# Paired mutations in a nanobody against a DUF7674 domain-containing protein

The target is the DUF7674 domain-containing protein from Leucobacter viscericola. Residues are numbered sequentially along each chain shown.

Target sequence: MRLPDDNDFIAPEDDAFIPPEDNEFCIALVKAVPALAPLMKKHLEMEEGELLSYMFLSEVARWAEENALTNTEDVRLVIDALNEGLETGEGDVPNLIAVGFGESPGLKGAVIPLLTGELREWYDYDSGITSTPPRLRSQ

Starting nanobody, the first parent sequence: EVQLVESGGGLVQAGGSLRLFCAASGFDIGSYIIAWLRQAPGKRREWVALIGKRGITSYADSVKDRFTISRDNAKNTVSLQMNSLKPEDTAIYFCARFQEDASLLWGQGTQVTVSS

Predicted structure:
């Protein structure tokens, strides 16, 4: 018998109070960046199988800060996926990324130089480095 | 001393309205993501609504169009206007702040009871 390990993906429970597109985005992110699988597993254990998508992306922001120097390529993959979601995500997904990840207080140090694209533009505006907000998809 | 204090809970009949308040002390409420969550006895914690630093809001589908989250930076408060209340909205309602370690700073909660 093979015991599951921390890298096995565990899907959240089917729960109707989370916007479906937010749930789908978080699942796709973890599948695209398997290094996040232990984070999703821990989140679901703490939340009794429920994906709290805004909290999960804040946890991803903290994870990116902790891994920016030691697992830089995985962090870059996350940032690329988040930027893709900001550009092409439907429904609540751009808000999820902008608020859950982009406004997370966990973005404070080592991850900042790795931010690119629209995530970087929103970070600069939110932190006061720039005074003009970047354009959101739905203005 | 950083804390959040909820108020405005109580007993209300189905179809009624209630307004909850979350008062922050020790920090500027407009500088953080603030959420309302709720928990009924024997049930898991449910996300209700949140407001980002830029004022972007998001709602759980079960409360969308009935609840409105808003922020008053001058009073350092966030509020939750709850309309068309249903018995299934009965819960302890918590205000929470997102923290650097990806945890939540919780208030003590305020009880909302919706009777038929």
């Amino acid at each position: 018998m093979r015991l599951p390990d921390d890298n096995d993906f565990i899907a959240p429970e089917d729960d109707a109070f989370i916007p479906p597109e937010d749930n789908e985005f978080c699942i796709a992110l973890v599948k695209a960046v398997p290094a996040l699988a232990p984070l999703m597993k821990k989140h679901l254990e703490m939340e009794e199988g429920e994906l709290l998508s805004y909290m999960f992306l804040s946890e991803v922001a903290r994870w990116a800060e902790e891994n920016a120097l030691t697992n830089t390529e995985d962090v870059r993959l996350v940032i690329d996926a988040l930027n893709e979601g900001l550009e092409t995500g439907e429904g609540d997904v751009p808000n999820l990324i902008a608020v859950g990840f982009g406004e997370s207080p966990g973005l404070k140090g080592a991850v900042i130089p790795l931010l690119t694209g629209e995530l970087r533009e929103w970070y600069d505006y939110d932190s006061g480095i720039t005074s003009t907000p970047p354009r959101l998809r739905s203005q | 001393e950083v804390q959040l204090v909820e108020s405005g809970g109580g007993l209300v009949q189905a179809g009624g309205s209630l307004r909850l308040f979350c008062a922050a002390s020790g920090f500027d409420i407009g500088s953080y993501i603030i959420a309302w969550l709720r928990q009924a006895p024997g049930k898991r914690r449910e996300w209700v609504a949140l407001i980002g630093k830029r004022g972007i809001t998001s709602y759980a589908d079960s409360v969308k169009d009935r609840f409105t989250i808003s922020r008053d930076n001058a009073k350092n408060t966030v509020s939750l206007q709850m309309n068309s209340l249903k018995p299934e909205d009965t819960a302890i309602y918590f205000c929470a702040r997102f923290q650097e370690d990806a945890s939540l700073l919780w208030g003590q909660g305020t009880q909302v009871t919706v009777s038929s």

Every structure and every binding outcome below was computed by a model; none was measured.

## Ile33Thr and Glu100Asp

According to the prediction, the Ile33Thr, Glu100Asp variant bound the target far worse than the parent sequence, which was retained. Ile33, in CDR1, had packed against the target's Val99 and Glu103, and Thr33 kept only marginal contact with both. Glu100, in CDR3, had rested on the target's Pro105; the shorter Asp100 made only slight contact there and with Arg62. The binder's Lys53 gained a hydrogen bond to the backbone of Glu103, which evidently did not compensate. A likely reason is that threonine is more polar than isoleucine and suits Val99 less well, though the two mutations were not separated.

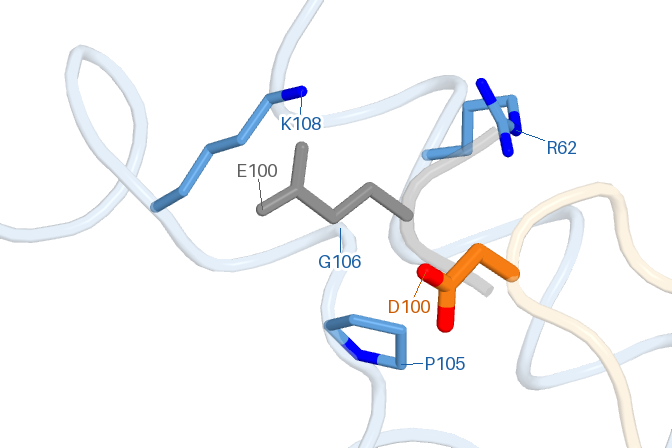
Close-up of Glu100Asp, with the old side chain in gray, the new one in orange and the target's Arg62, Pro105, Gly106 and Lys108 in blue. The close-ups each come from a single predicted structure, whose polar contacts are dashed; the text goes by what most predictions agree on, which may be fewer bonds.

## Ile33Leu and Leu104Ile

For the variant Ile33Leu, Leu104Ile, the predicted affinity showed a large loss, and the parent sequence stayed in place. Leu33 left Val99 and Glu103 and packed on the target's Tyr54 instead. In CDR3, Ile104 still covered the target's Met55, as Leu104 had. The whole binding pose shifted: the binder's Leu37 and Trp47 picked up Phe17, and Trp47 also reached Ile18, while Ile56 lost Asn95, and Ser58 and Phe98 both lost Tyr54. Since both swaps exchanged one hydrophobic residue for another of equal size, side-chain shape probably mattered here.

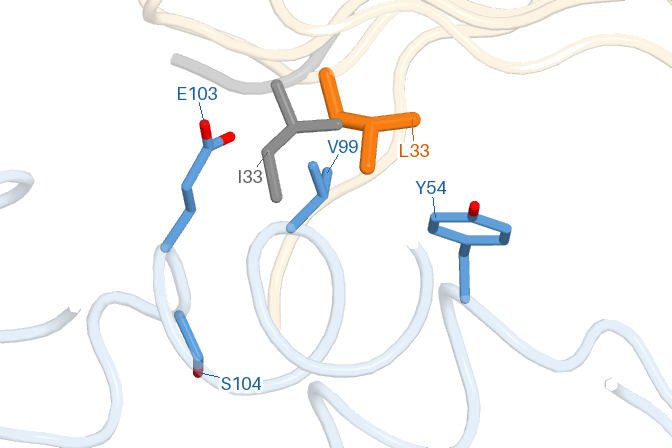
Close-up of Ile33Leu near the target's Tyr54, Val99, Glu103 and Ser104.

## Ile56Leu and Thr57Ile

The Ile56Leu, Thr57Ile variant was dropped, as it was predicted to bind the target worse. Both positions lie in CDR2. Ile56 had packed on the target's Asn95 and Val99; Leu56 kept Val99 but exchanged Asn95 for Trp122. Thr57 had only grazed Asn95, whereas Ile57 formed a backbone hydrogen bond to it. Elsewhere, the binder's Ser62 gained contact with Phe17 and Glu100 with Lys108. With more contacts gained than lost, the contacts do not explain the result.

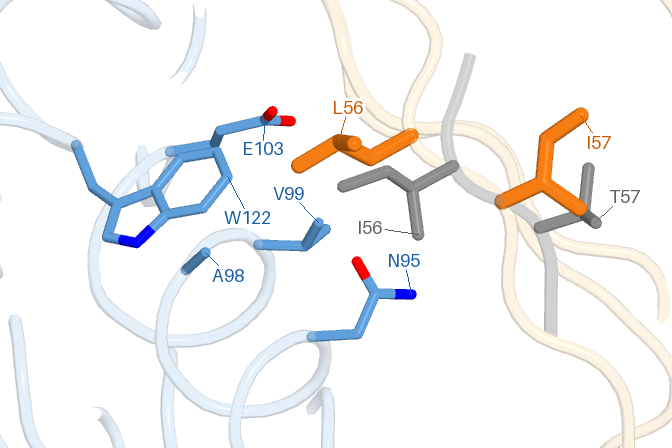
Close-up of Ile56Leu and Thr57Ile near the target's Asn95, Ala98, Val99, Glu103 and Trp122.

## Arg54Ala and Ala102Trp

According to the prediction, the Arg54Ala, Ala102Trp variant bound far worse than the parent sequence, which was kept. Arg54, in CDR2, had formed salt bridges with the target's Glu103 and Asp126 and packed on Trp122, Tyr125 and Asp126. Ala54 retained only a backbone hydrogen bond to Glu103 and contact with Tyr125. In CDR3, Trp102 stayed on Glu59 and Arg62, the same residues Ala102 had touched. Contacts were also lost at the binder's Ile33, Arg44 and Phe98. Removing a positive charge that faced two acidic residues probably contributed much of the loss, although the tryptophan may have added to it.

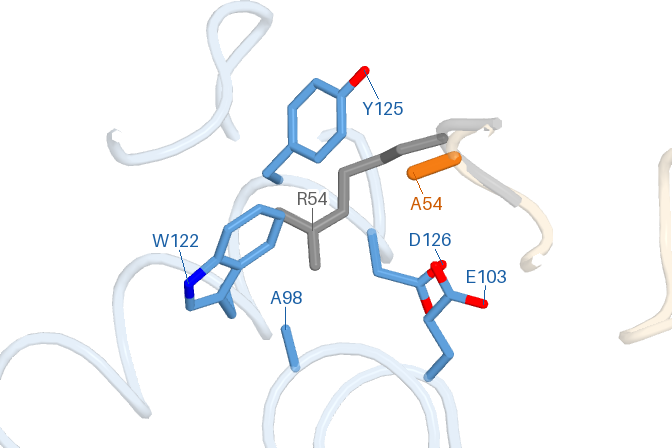
Close-up of Arg54Ala near the target's Ala98, Glu103, Trp122, Tyr125 and Asp126.

## Phe98Arg and Leu104Asp

For the variant Phe98Arg, Leu104Asp, a large loss of affinity was predicted, and the parent sequence remained. Both residues belong to CDR3. Phe98 had packed on the target's Tyr54, Met55 and Ser58, and Leu104 on Met55. The model could not place the variant reliably, so its new contacts are unknown. A plausible reason is that charged side chains replaced hydrophobic ones around Met55, which offers them no opposite charge.

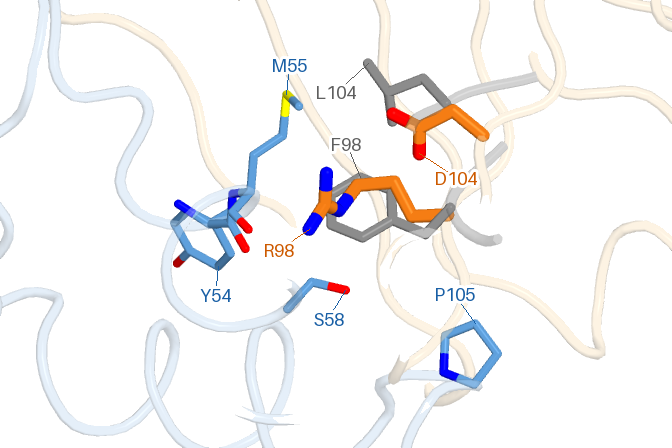
Close-up of Phe98Arg and Leu104Asp, with the variant laid onto the parent's pose, near the target's Tyr54, Met55, Ser58 and Pro105.

## Gly52Ala and Ser58Asp

The Gly52Ala, Ser58Asp variant was dropped, with much worse binding predicted. Both positions are in CDR2. Gly52 had made only slight contact with the target's Val99 and Glu103, while Ser58 had packed on Tyr54 and hydrogen-bonded to both Tyr54 and Asp92. No dependable pose was obtained for the variant. Asp58 would have brought a negative charge towards Asp92, and repulsion between the two is a reasonable inference. The effect of the extra methyl group at position 52 could not be judged separately.

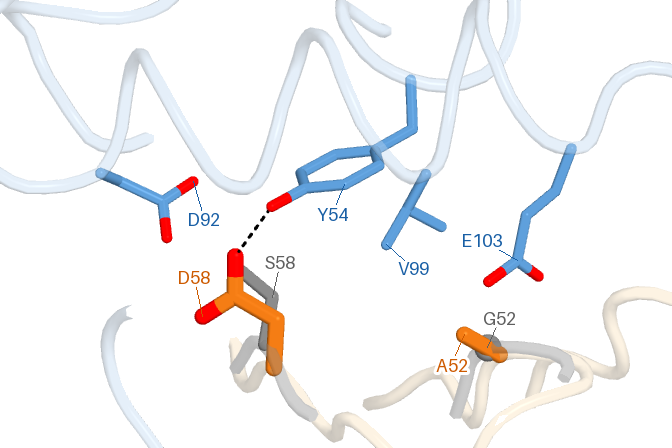
Close-up of Ser58Asp and Gly52Ala near the target's Tyr54, Asp92, Val99 and Glu103.

## Thr57Phe and Asp101Ser

According to the prediction, the Thr57Phe, Asp101Ser variant bound the target far worse than the parent sequence, which was carried on. In CDR2, Phe57 gave up the slight contact of Thr57 with the target's Asn95 and packed on Gln139. In CDR3, Ser101 brushed Arg62 just as Asp101 had. The binder's Arg44 gained contact with Glu13, and Ser62 with Phe17. These changes do not account for so large a loss.

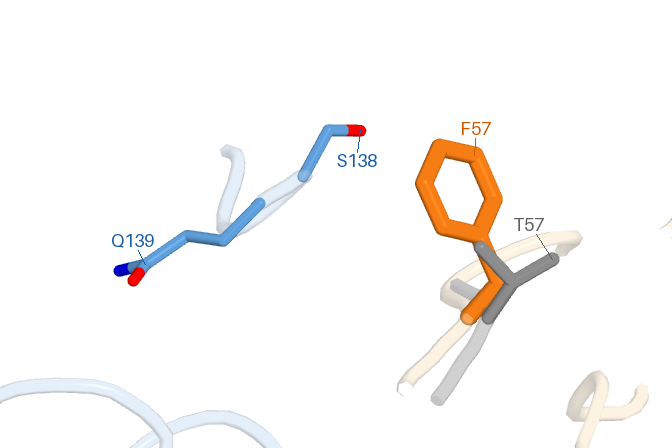
Close-up of Thr57Phe near the target's Ser138 and Gln139.

## Ile56Gln and Ala102Trp

For the variant Ile56Gln, Ala102Trp, the predicted affinity again showed a large loss, leaving the parent sequence unchanged. Ile56 had packed on the target's Asn95 and Val99, and Ala102 on Glu59 and Arg62. The variant's pose was too uncertain to show what replaced those contacts. Polar glutamine is probably a poorer partner than isoleucine for Val99, but this pair also carried the bulky Trp102, so the cause remains shared.

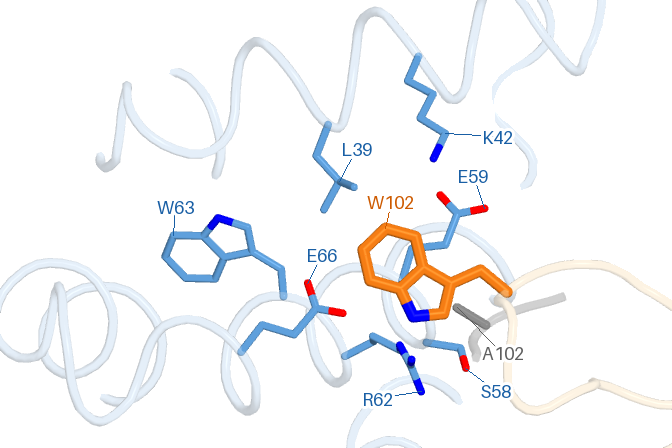
Close-up of Ala102Trp near the target's Leu39, Lys42, Ser58, Glu59, Arg62, Trp63 and Glu66.

## Lys53Ser and Arg54Glu

The Lys53Ser, Arg54Glu variant was dropped, being predicted to bind the target worse. In CDR2, Lys53 had made a backbone hydrogen bond to the target's Glu103 and packed on it; Ser53 kept the backbone bond and added one from its side chain. Glu54 lost both of arginine's salt bridges and its contact with Trp122. It still packed on Tyr125 and Asp126, but now with a like charge close to Asp126. Reversing the charge beside acidic residues is the likeliest reason for the loss.

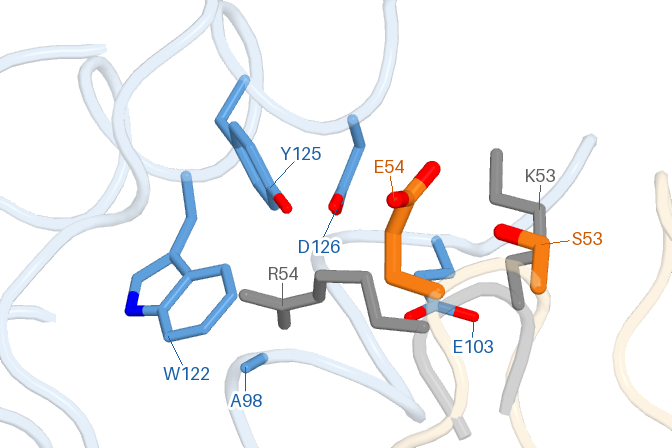
Close-up of Arg54Glu and Lys53Ser near the target's Ala98, Glu103, Trp122, Tyr125 and Asp126.

## Arg54Ile and Glu100Trp

According to the prediction, the Arg54Ile, Glu100Trp variant bound far worse than the parent sequence, which was kept. Arg54 had supplied the salt bridges to the target's Glu103 and Asp126, and Glu100 had packed on Pro105. The variant yielded no pose that could be trusted. Isoleucine cannot pair with acidic residues, which probably hurt, but the share due to Trp100 is unknown.

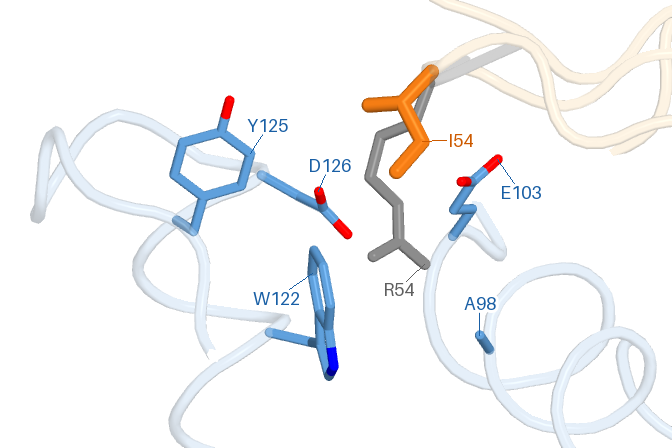
Close-up of Arg54Ile, with the variant laid onto the parent's pose, near the target's Ala98, Glu103, Trp122, Tyr125 and Asp126.

## Ile56Val and Leu104Trp

For the variant Ile56Val, Leu104Trp, a large loss of affinity was predicted, and the parent sequence was retained. Ile56 had packed on the target's Asn95 and Val99, and Leu104 on Met55. The variant's contacts could not be assigned with confidence. Val56 was a small trim and Trp104 a large enlargement, so crowding at position 104 is a tentative explanation.

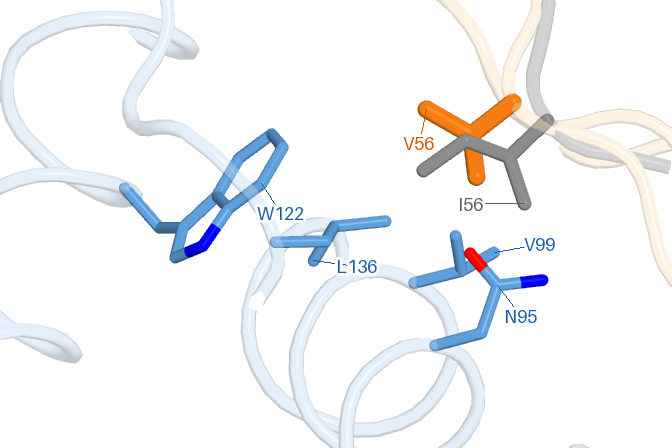
Close-up of Ile56Val near the target's Asn95, Val99, Trp122 and Leu136.

## Ser58Asn and Gln99Glu

The Ser58Asn, Gln99Glu variant was a keeper: it was predicted to bind the target better, and it became the new parent sequence. In CDR2, Asn58 still packed on the target's Tyr54 and hydrogen-bonded to Asp92, though the hydrogen bond to Tyr54 was gone. In CDR3, Glu99 only skimmed Pro105, as Gln99 had. The neighbouring Glu100 gained contact with Lys108. That contact between opposite charges may have helped, but the gain cannot be assigned to either mutation.

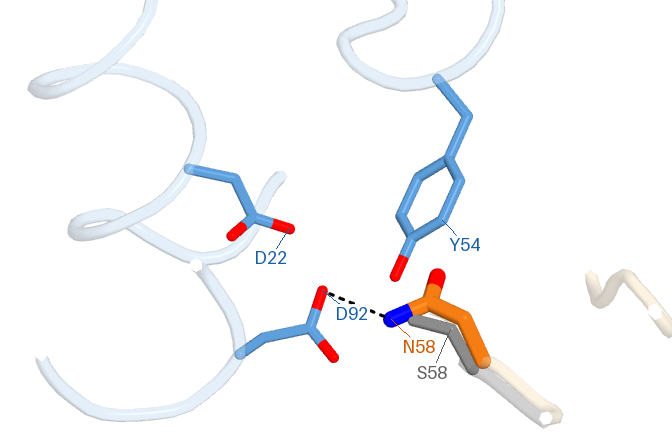
Close-up of Ser58Asn near the target's Asp22, Tyr54 and Asp92.

## Gly52Pro and Phe98Ile

According to the prediction, the Gly52Pro, Phe98Ile variant bound the target far worse than the parent sequence, which stayed as it was. In CDR2, Pro52 packed on the target's Val99 and the binder's Gly55 gained a backbone hydrogen bond to Glu103. Arg54, however, lost its salt bridges with Glu103 and Asp126 and its contact with Trp122. In CDR3, Ile98 gave up Tyr54 and Met55 and made only slight contact with Ser58 and Pro105. The loss of Arg54's charge pairing probably weighed heavily, alongside the missing aromatic ring.

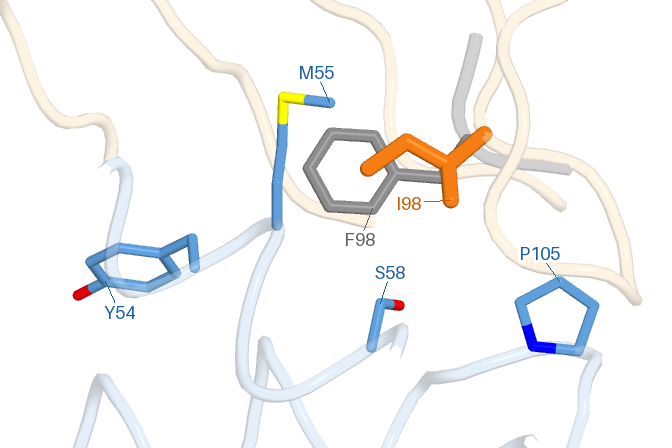
Close-up of Phe98Ile near the target's Tyr54, Met55, Ser58 and Pro105.

## Asn58Phe and Glu100Leu

For the variant Asn58Phe, Glu100Leu, the predicted affinity fell by a large margin, and the parent sequence was kept. Phe58 packed on the target's Pro19, Tyr54 and Asp92, but the hydrogen bond that Asn58 had made to Asp92 was lost. Leu100 still lay against Pro105 and Lys108, without the salt bridge that Glu100 had formed with Lys108. Added hydrophobic contact probably did not repay the lost polar and charged pairings.

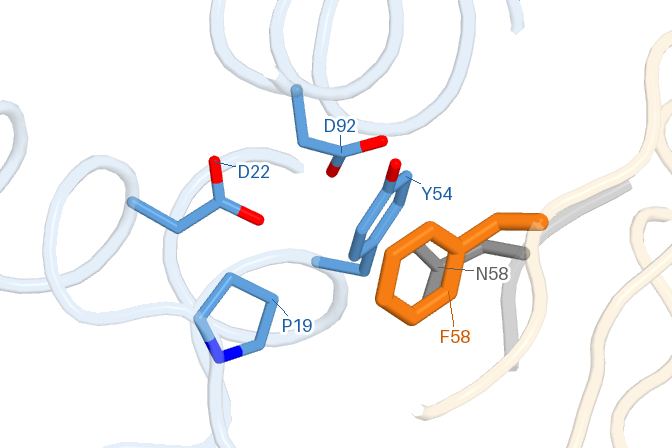
Close-up of Asn58Phe near the target's Pro19, Asp22, Tyr54 and Asp92.

## Ile33Val and Asn58His

The Ile33Val, Asn58His variant was a keeper: better binding was predicted, and it became the new parent sequence. In CDR1, Val33 still packed on the target's Val99 but no longer on Glu103. In CDR2, His58 packed on Phe17, Pro19 and Tyr54, kept a hydrogen bond to Asp92 and added one to the backbone of Phe17. The binder's Leu50 also gained Phe17, and Asp61 formed a backbone-to-backbone hydrogen bond with Ala16. Against this, Glu46 lost Phe17 and Arg54 lost its packing on Asp126. Histidine's combination of an aromatic ring and polar groups probably suited this site, though the contribution of Val33 was not isolated.

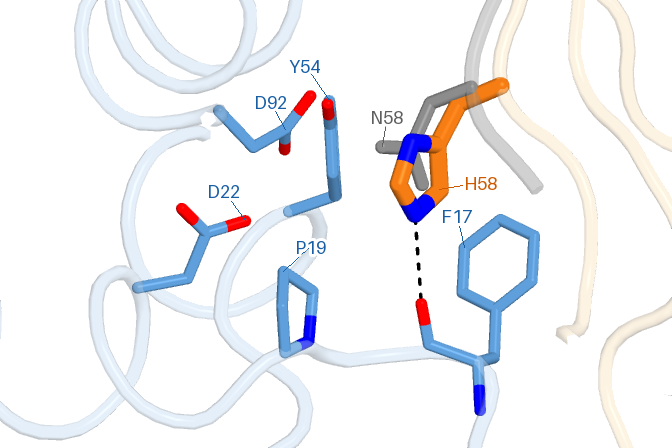
Close-up of Asn58His near the target's Phe17, Pro19, Asp22, Tyr54 and Asp92.

## Arg54Lys and Glu100Val

According to the prediction, the Arg54Lys, Glu100Val variant bound far worse than the parent sequence, which was retained. Arg54 had held salt bridges with the target's Glu103 and Asp126, and Glu100 one with Lys108. No reliable pose showed whether Lys54 preserved either of the first two. Lysine keeps the positive charge, whereas valine cannot pair with Lys108, so the loss at position 100 is a reasonable, unproven explanation.

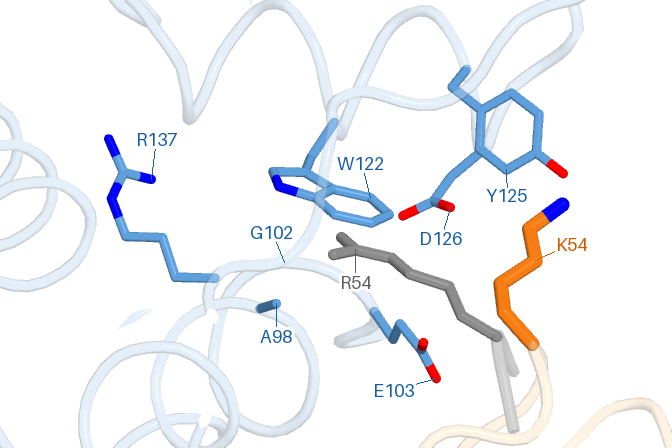
Close-up of Arg54Lys near the target's Ala98, Gly102, Glu103, Trp122, Tyr125, Asp126 and Arg137.

## Val33Trp and Leu50Glu

For the variant Val33Trp, Leu50Glu, a large loss of affinity was predicted, and the parent sequence was unchanged. Val33 had packed on the target's Val99, and Leu50, in CDR2, on Phe17 and Tyr54. The variant's placement was too uncertain for its contacts to be read. A charged glutamate is likely a poor match for those two aromatic residues, while the much larger Trp33 may also have been hard to fit.

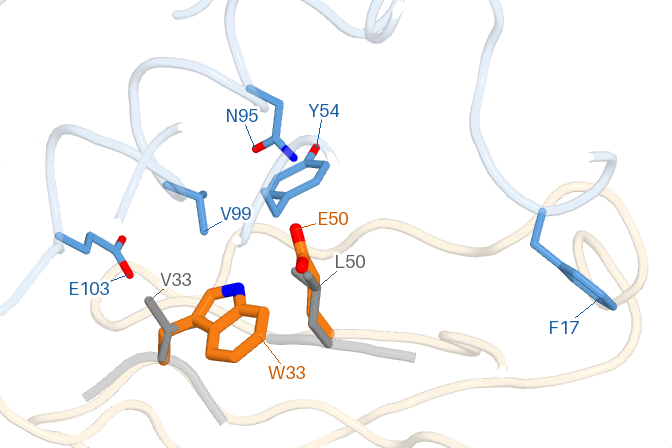
Close-up of Val33Trp and Leu50Glu near the target's Phe17, Tyr54, Val99, Asn95 and Glu103.

## The best design

The best design was the Ile33Val, Asn58His variant. It differed from the starting nanobody by Ile33Val, Ser58His and Gln99Glu, and was predicted to bind far better than that starting point.

Final nanobody: EVQLVESGGGLVQAGGSLRLFCAASGFDIGSYVIAWLRQAPGKRREWVALIGKRGITHYADSVKDRFTISRDNAKNTVSLQMNSLKPEDTAIYFCARFEEDASLLWGQGTQVTVSS

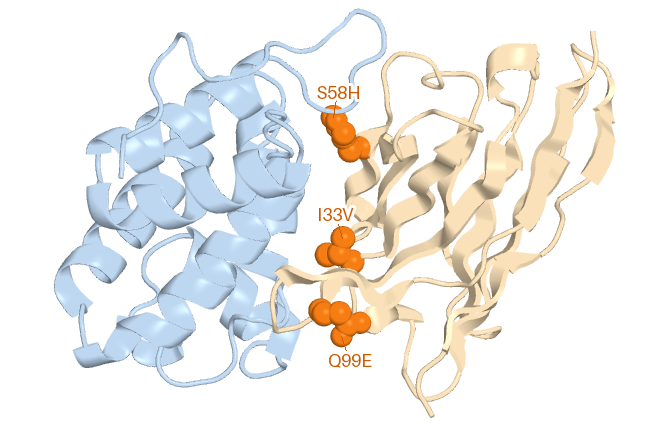
The whole final complex, with the target in pale blue, the binder in pale orange and the side chains that differ from the start as orange spheres.

## What this target wants from a binder

The predictions favor a hydrophobic core flanked by charged and polar pairings. At the binder's position 33, a compact, branched aliphatic side chain, valine or isoleucine, suited the target's Val99; threonine, leucine and tryptophan all appeared in losing pairs. Isoleucine at 56 served the same region, and its leucine, valine and glutamine replacements also lost. Leu50, Phe98 and Leu104 covered Phe17, Tyr54, Met55 and Ser58, where the charged replacements tried all fell in losing variants.

Position 54 favors arginine, facing the target's Glu103 and Asp126. Alanine, isoleucine, glutamate and even lysine there came with losses. Position 58 favors a side chain that packs on Tyr54 and hydrogen-bonds to Asp92: asparagine and then histidine appeared in the improved designs, while aspartate and phenylalanine did not. Position 100 favors glutamate, which can pair with Lys108; aspartate, tryptophan, leucine and valine all accompanied large losses.

The predictions advise against acidic side chains near Asp92 or Asp126, tryptophan at position 102, and alanine or proline at Gly52. Because every variant carried two mutations, these remain preferences drawn from pairs, not proven effects of single residues.